# Mutating a minibinder against a nucleotidyl transferase domain protein

The target was a polymerase nucleotidyl transferase domain-containing protein from Selenomonadaceae.

Target sequence: MLTIEEIKERVTPVLKAYDVKAAYLFGSYARGDATENSDVDIRVDSGNSSKLRGWAYGGLYLDLKEALDCELDLLTCLPKKDKPLSKYFLANLKKDEVQIYG

Starting binder sequence: MTLEELKEIPEDELAEALSKGKAKELKKYLEAVEKGDKELLISMYDEMVKNAKGREISLKDARKMVKLFFQNNFHYYN

Co-folded model of the target and the binder:
Amino acid sequence: MLTIEEIKERVTPVLKAYDVKAAYLFGSYARGDATENSDVDIRVDSGNSSKLRGWAYGGLYLDLKEALDCELDLLTCLPKKDKPLSKYFLANLKKDEVQIYG
Amino acid sequence: MTLEELKEIPEDELAEALSKGKAKELKKYLEAVEKGDKELLISMYDEMVKNAKGREISLKDARKMVKLFFQNNFHYYN
């Protein structure tokens, strides 16, 4: 099982290569209750990077997954806050997230 | 054909084509979009393969790549 510091170390070169503005850990790793079978949950803020256009987000996903050597859930867009289910997701996300890049 | 019309292509069919690297699956999408810009669809397929960088992609990973493309190119969260 990865530590948060190991996650930061492994993802930083990839995020830098794609000129990502910021990245945040969320979910079980951010809460401290991850197990060996937990996905790493990462949200990225692209900052309108010119290197994240078209299918490049798929490349980012694969490069991050390879660097972490585990299952990855990559969030690149936030749902609209006016939807009921999104409200709960967004509240938990903002409560739990840990900045790991930027 | 516009990018708006492209999002009517079933995401599972795009992911299947990507995971298999099969031109046959791309042709299926072209047939489904008769009035579409075939050059755009071929470019999408080429970019999918390019971003795989020669890696073998599971169907699960291909589905995530397709979802990320639609989320970030069709602005459906806005």

All structures and binding effects here came from computation, not from experiment.

## Round 1: M44F/N51E/D61E

Predicted affinity rose with M44F/N51E/D61E, and all three mutations were kept. In binder helix 3, F44 still lay against target W55, and E51 against target W55 and G59. In helix 4, E61 kept the salt bridge to target K65 and the packing with target Y61 and L62, but lost a hydrogen bond to that tyrosine. Aromatic packing against W55 may have helped, although no mutation was tested alone.

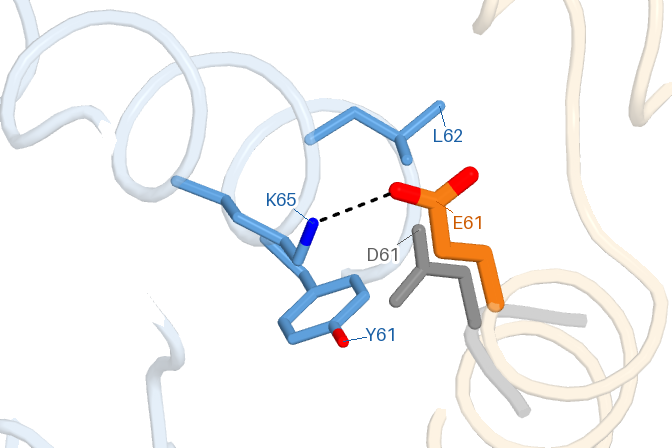
Binder D61E near target Y61, L62 and K65, with the old side chain gray, the new one orange and target residues blue. Each close-up shows one of several predicted models, with close polar atoms joined by dashes; the text follows the consensus of the predictions, so the two can differ.

## Round 2: E13Y/E47Q

E13Y/E47Q was computed to be favorable and was carried forward. Binder position 13, in helix 1, had no lasting target contact before or after. Q47, in helix 3, touched target W55 as the glutamate had. A neutral amide may suit that ring better than a charge, but the contacts did not explain the gain.

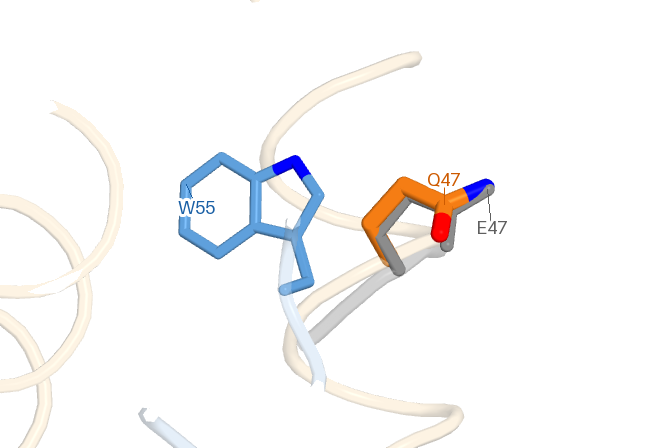
Binder E47Q beside target W55.

## Round 3: Q47I/K53R/F69M

With Q47I/K53R/F69M, predicted affinity fell sharply, and the set was dropped. Binder Q47 had touched target W55, loop residue K53 had paired with target D63, and F69 in helix 4 had covered target G54 and W55. The mutant could not be placed reliably on the target, so its contacts were unknown.

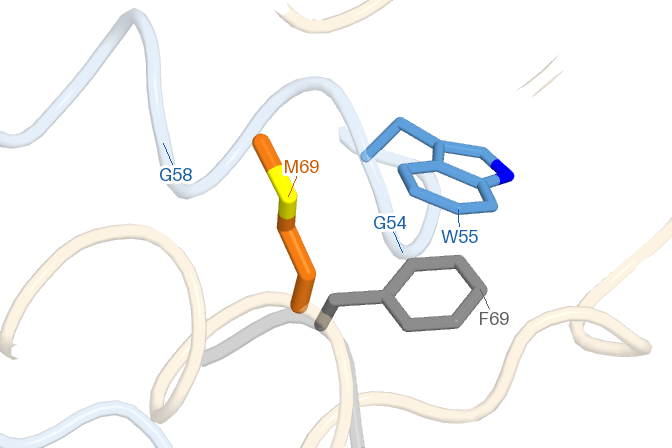
Binder F69M with target G54, W55 and G58.

## Round 4: A15K

A15K left predicted affinity about level and was not kept. Neither alanine nor lysine at this helix 1 site engaged the target consistently.

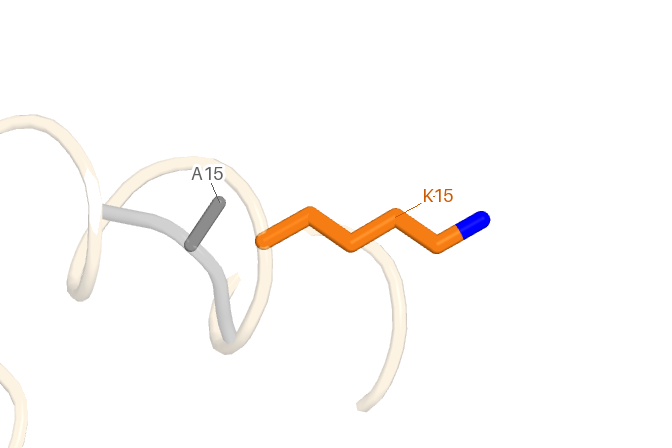
Binder A15K, with no target residue close enough to draw.

## Round 5: P10V

Predicted affinity rose greatly with P10V, which joined the best design so far. Neither residue made a stable target contact, so the interface offered no explanation. Valine restores the backbone NH that proline lacks and might have changed how binder helix 1 settled.

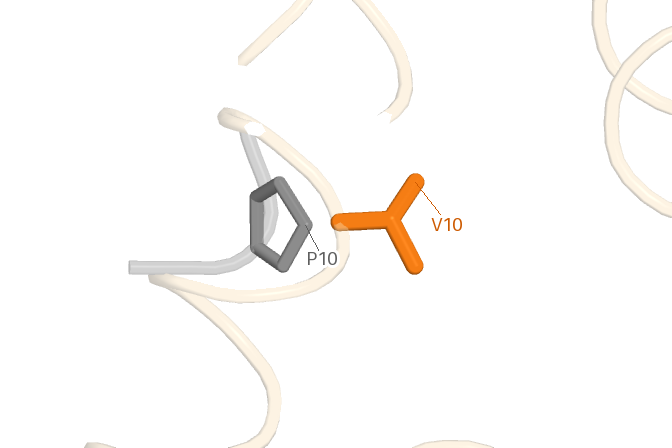
Binder P10V, with no target residue in drawing range.

## Round 6: F44L/E51R/Y77M

F44L/E51R/Y77M was computed to be unfavorable and was set aside. Binder L44 still met target W55, though without an aromatic ring. Binder R51 reversed the charge, keeping target W55 and A56 but losing G59. Near the binder's end, loop position 77 traded target K80 for C77. Any of these could have carried the cost.

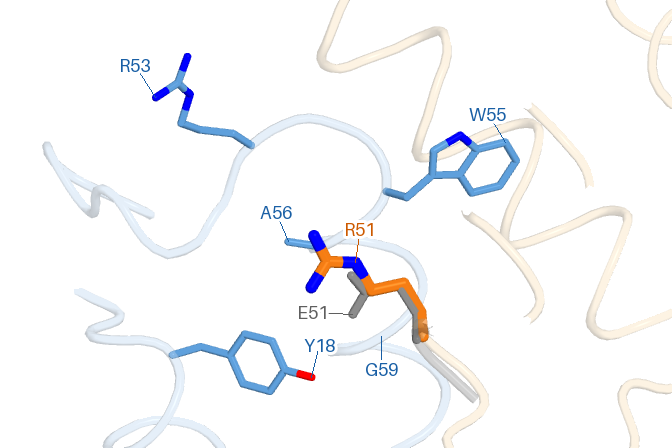
Binder E51R with target Y18, R53, W55, A56 and G59.

## Round 7: E51D/R55K

Predicted affinity fell steeply for E51D/R55K, and the pair was discarded. The shorter binder D51 left target W55 and A56, staying on G59 and hydrogen bonding to its backbone. In the binder loop, K55 kept the salt bridge to target E66 but lost arginine's bridge to D63, along with its packing and backbone hydrogen bond at L62.

Binder M48 and V66 also came off target W55, while K64 gained a hydrogen bond to the target L72 backbone and M65 reached target Y61. Both mutations conserved charge, suggesting that reach and shape mattered.

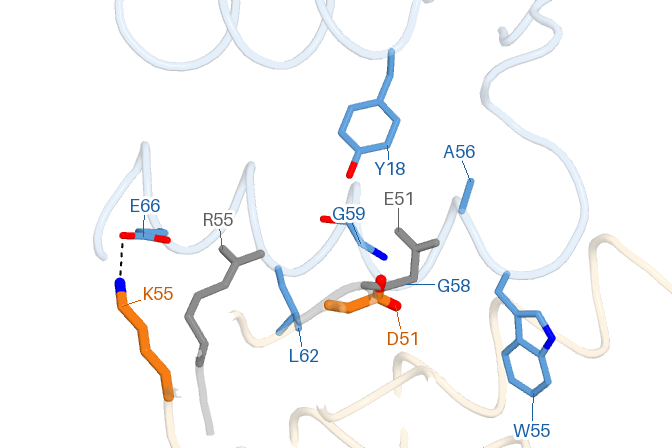
Binder E51D/R55K among target residues including W55, A56, G59, L62 and E66.

## Round 8: F44I/A52V/F69D

F44I/A52V/F69D lowered predicted affinity and was not adopted. In binder helix 3, I44 stayed on target W55, and V52 rested on target L62, which alanine had only grazed. Binder D69 kept target W55, lost G54 and hydrogen bonded to the backbone of A56, Y57 and G58. Binder E51 also gained bonds to the target backbone at A56 and G58.

However, binder M48 and V66 lost target W55, and R55 lost its bond to the target L62 backbone. The added hydrogen bonds may not have repaid the lost packing and the cost of stripping water from an aspartate.

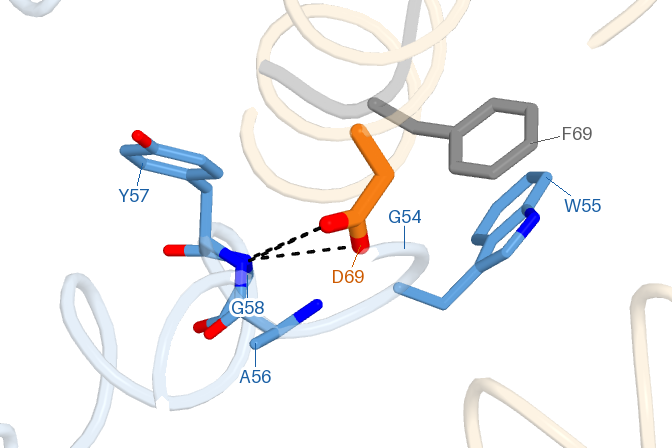
Binder F69D alongside target G54 through G58.

## Round 9: Q71I

Q71I was computed to be roughly neutral and was left out. In binder helix 4, glutamine had just brushed target T76 and C77. Isoleucine packed against C77, but this nonpolar contact brought no evident benefit.

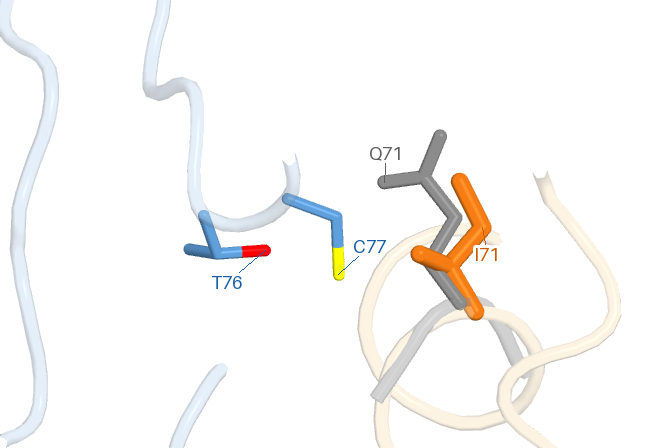
Binder Q71I near target T76 and C77.

## Round 10: Q47F/N72I

A large fall in predicted affinity followed Q47F/N72I, so neither was kept. Binder F47 remained against target W55. In helix 4, I72 still touched target Y57 but could not make asparagine's hydrogen bond to target T76. That loss was a plausible cause, as was the added bulk at position 47.

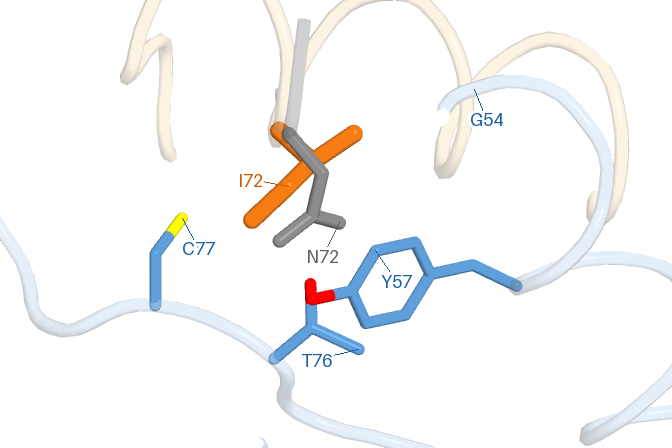
Binder N72I with target G54, Y57, T76 and C77.

## Round 11: E51Y/R55S/L68Q

E51Y/R55S/L68Q was computed to be strongly unfavorable and was rejected. The binder shifted, and none of the new residues held a steady contact. Gone were the packing of binder E51, the salt bridges of R55 and the fit of helix 4's L68 among target Y57, Y61, L74 and T76. Serine probably lacked the reach for those bridges, and glutamine may have been too polar for that largely hydrophobic patch.

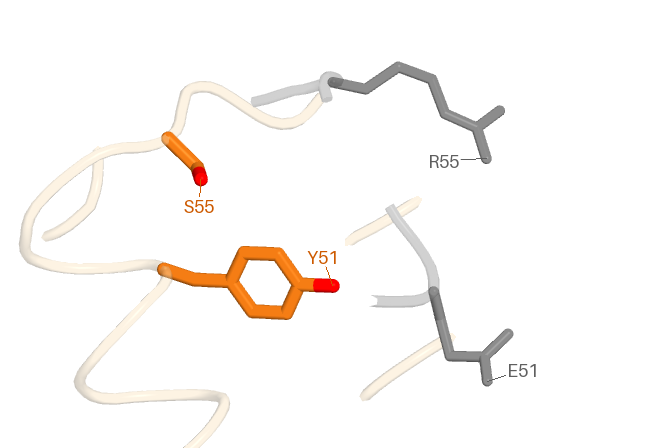
Binder E51Y/R55S, with the old binder overlaid on the new pose and no target residue near enough to draw.

## Round 12: F69Y

Predicted affinity hardly moved with F69Y, and phenylalanine stayed. Binder Y69 covered target G54 and W55 as before, suggesting that the ring did the work and the hydroxyl added little.

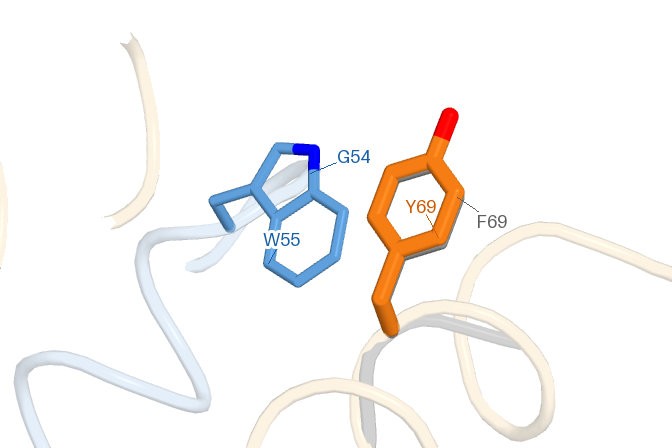
Binder F69Y against target G54 and W55.

## Round 13: E51Y/E61Y

E51Y/E61Y made predicted affinity fall markedly and was dropped. Binder Y51 touched target W55 and A56 but not G59. The new tyrosine at binder position 61 packed with target Y61 and K65 and hydrogen bonded to target E71, but lost the L62 contact and the K65 salt bridge. Binder R55 also lost its bond to the target L62 backbone. The new hydrogen bond seemed a poor substitute for the charge pair.

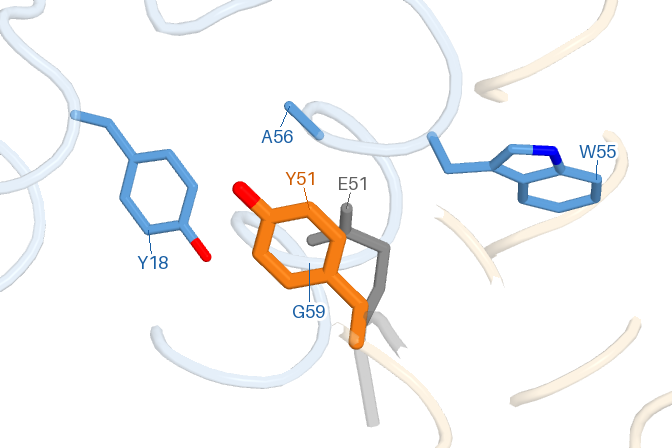
Binder E51Y with target Y18, W55, A56 and G59.

## Round 14: E61L/N78F

E61L/N78F was computed to be highly unfavorable and went no further. No dependable bound arrangement emerged. Binder N78, the terminal residue, had made no persistent contact, whereas E61 had paired with target K65. Removing that acid was therefore the likelier cause, though it was not isolated.

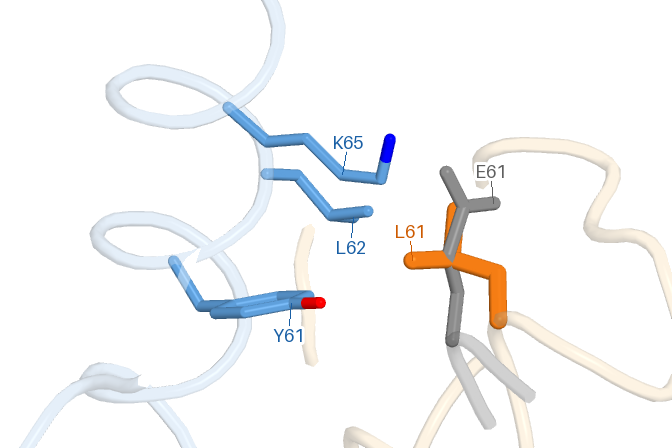
Binder E61L near target Y61, L62 and K65.

## Round 15: E51Y

E51Y alone left predicted affinity essentially unchanged and was not retained. Binder Y51 met target W55, A56 and G59, as glutamate had. This pointed to E61Y, alone or in combination, as the problem in round 13, and cast suspicion on R55S and L68Q in round 11.

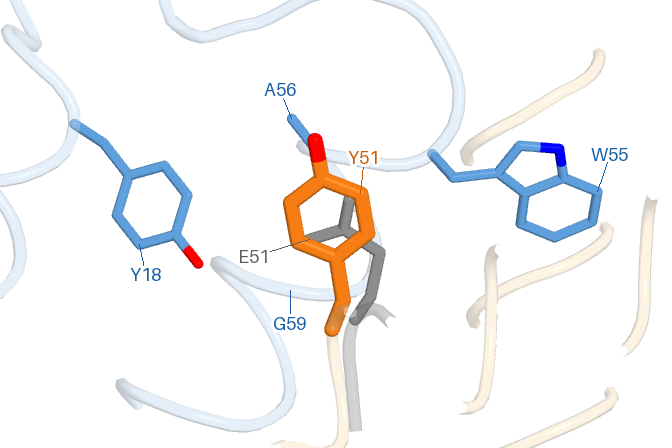
Binder E51Y beside target Y18, W55, A56 and G59.

## Round 16: V66W/N72K/N78I

For V66W/N72K/N78I, predicted affinity fell far below that of the best design so far, which stood. In binder helix 4, W66 still touched target W55, and K72 kept target Y57 but lost the hydrogen bond to T76. Binder Q71 gained a bond to that threonine while L68 lost contact with it, and position 78 remained unengaged. As in round 10, replacing N72 may have hurt, although crowding by tryptophan was also possible.

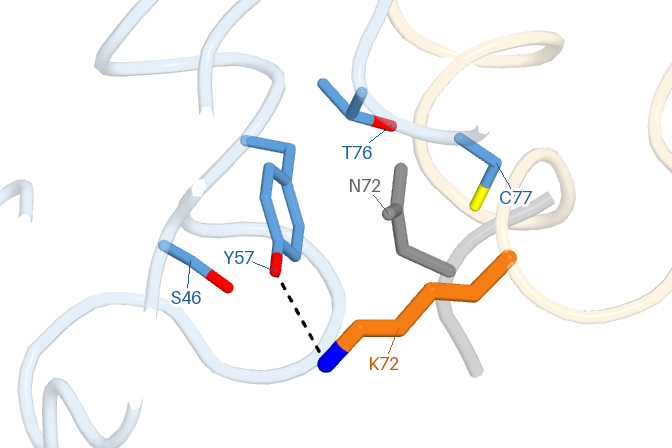
Binder N72K with target S46, Y57, T76 and C77.

## Round 17: Q47I/E61K

Q47I/E61K was computed to be very unfavorable and was discarded. Binder Q47 had touched target W55 and E61 had paired with target K65, but the mutant complex was too uncertain to assign contacts. Repulsion between lysines was plausible, yet Q47I had also featured in round 3 and could not be excluded.

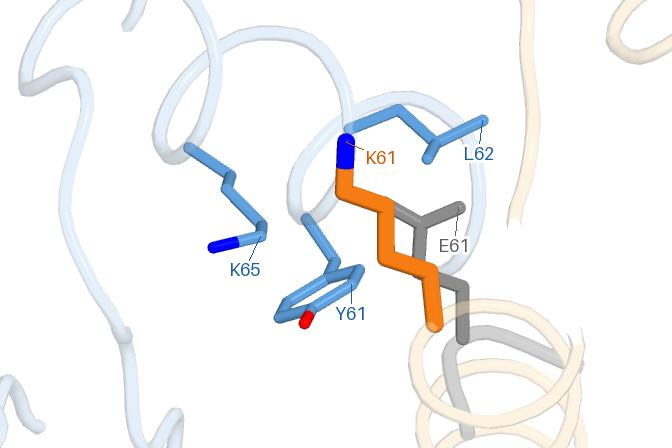
Binder E61K near target Y61, L62 and K65.

## The final design

The best design overall carried P10V/E13Y/M44F/E47Q/N51E/D61E, from rounds 1, 2 and 5. Its predicted affinity was far above that of the start, and its interface was modelled with confidence.

Final binder sequence: MTLEELKEIVEDYLAEALSKGKAKELKKYLEAVEKGDKELLISFYDQMVKEAKGREISLKEARKMVKLFFQNNFHYYN

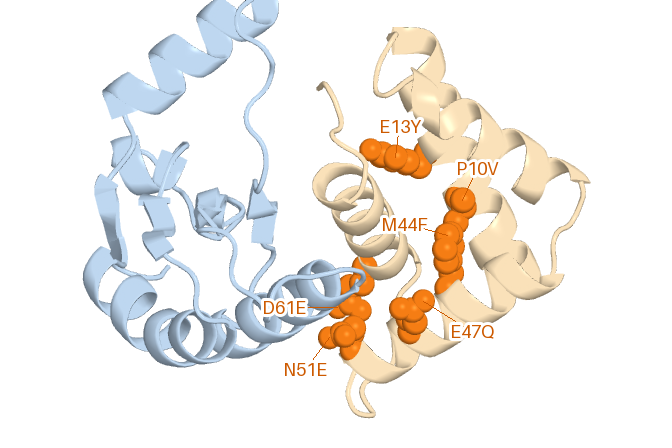
The whole final complex, with the target pale blue, the binder pale orange and side chains differing from the start as orange spheres.

## What this target wants from a binder

The predictions favored a mostly nonpolar cradle around target W55, formed by binder F44, Q47, M48, E51, V66 and F69. Position 69 accepted phenylalanine or tyrosine, and position 51 glutamate or tyrosine. Hydrophobic binder M65 and L68 covered the neighboring target surface around Y57, Y61 and L62, while the amide of N72 bonded to target T76.

They also favored matched charges: an acid at binder position 61 facing target K65, arginine at 55 spanning target D63 and E66, and lysines at 53 and 60 facing target D63 and E71. Designs that removed the acid, replaced binder R55 or N72, or loosened the cradle all had lower predicted affinity. Such changes looked best avoided, although each came with other mutations. Extra contacts did not guarantee improvement, and the only gain traced to a single mutation, P10V, arose outside the interface.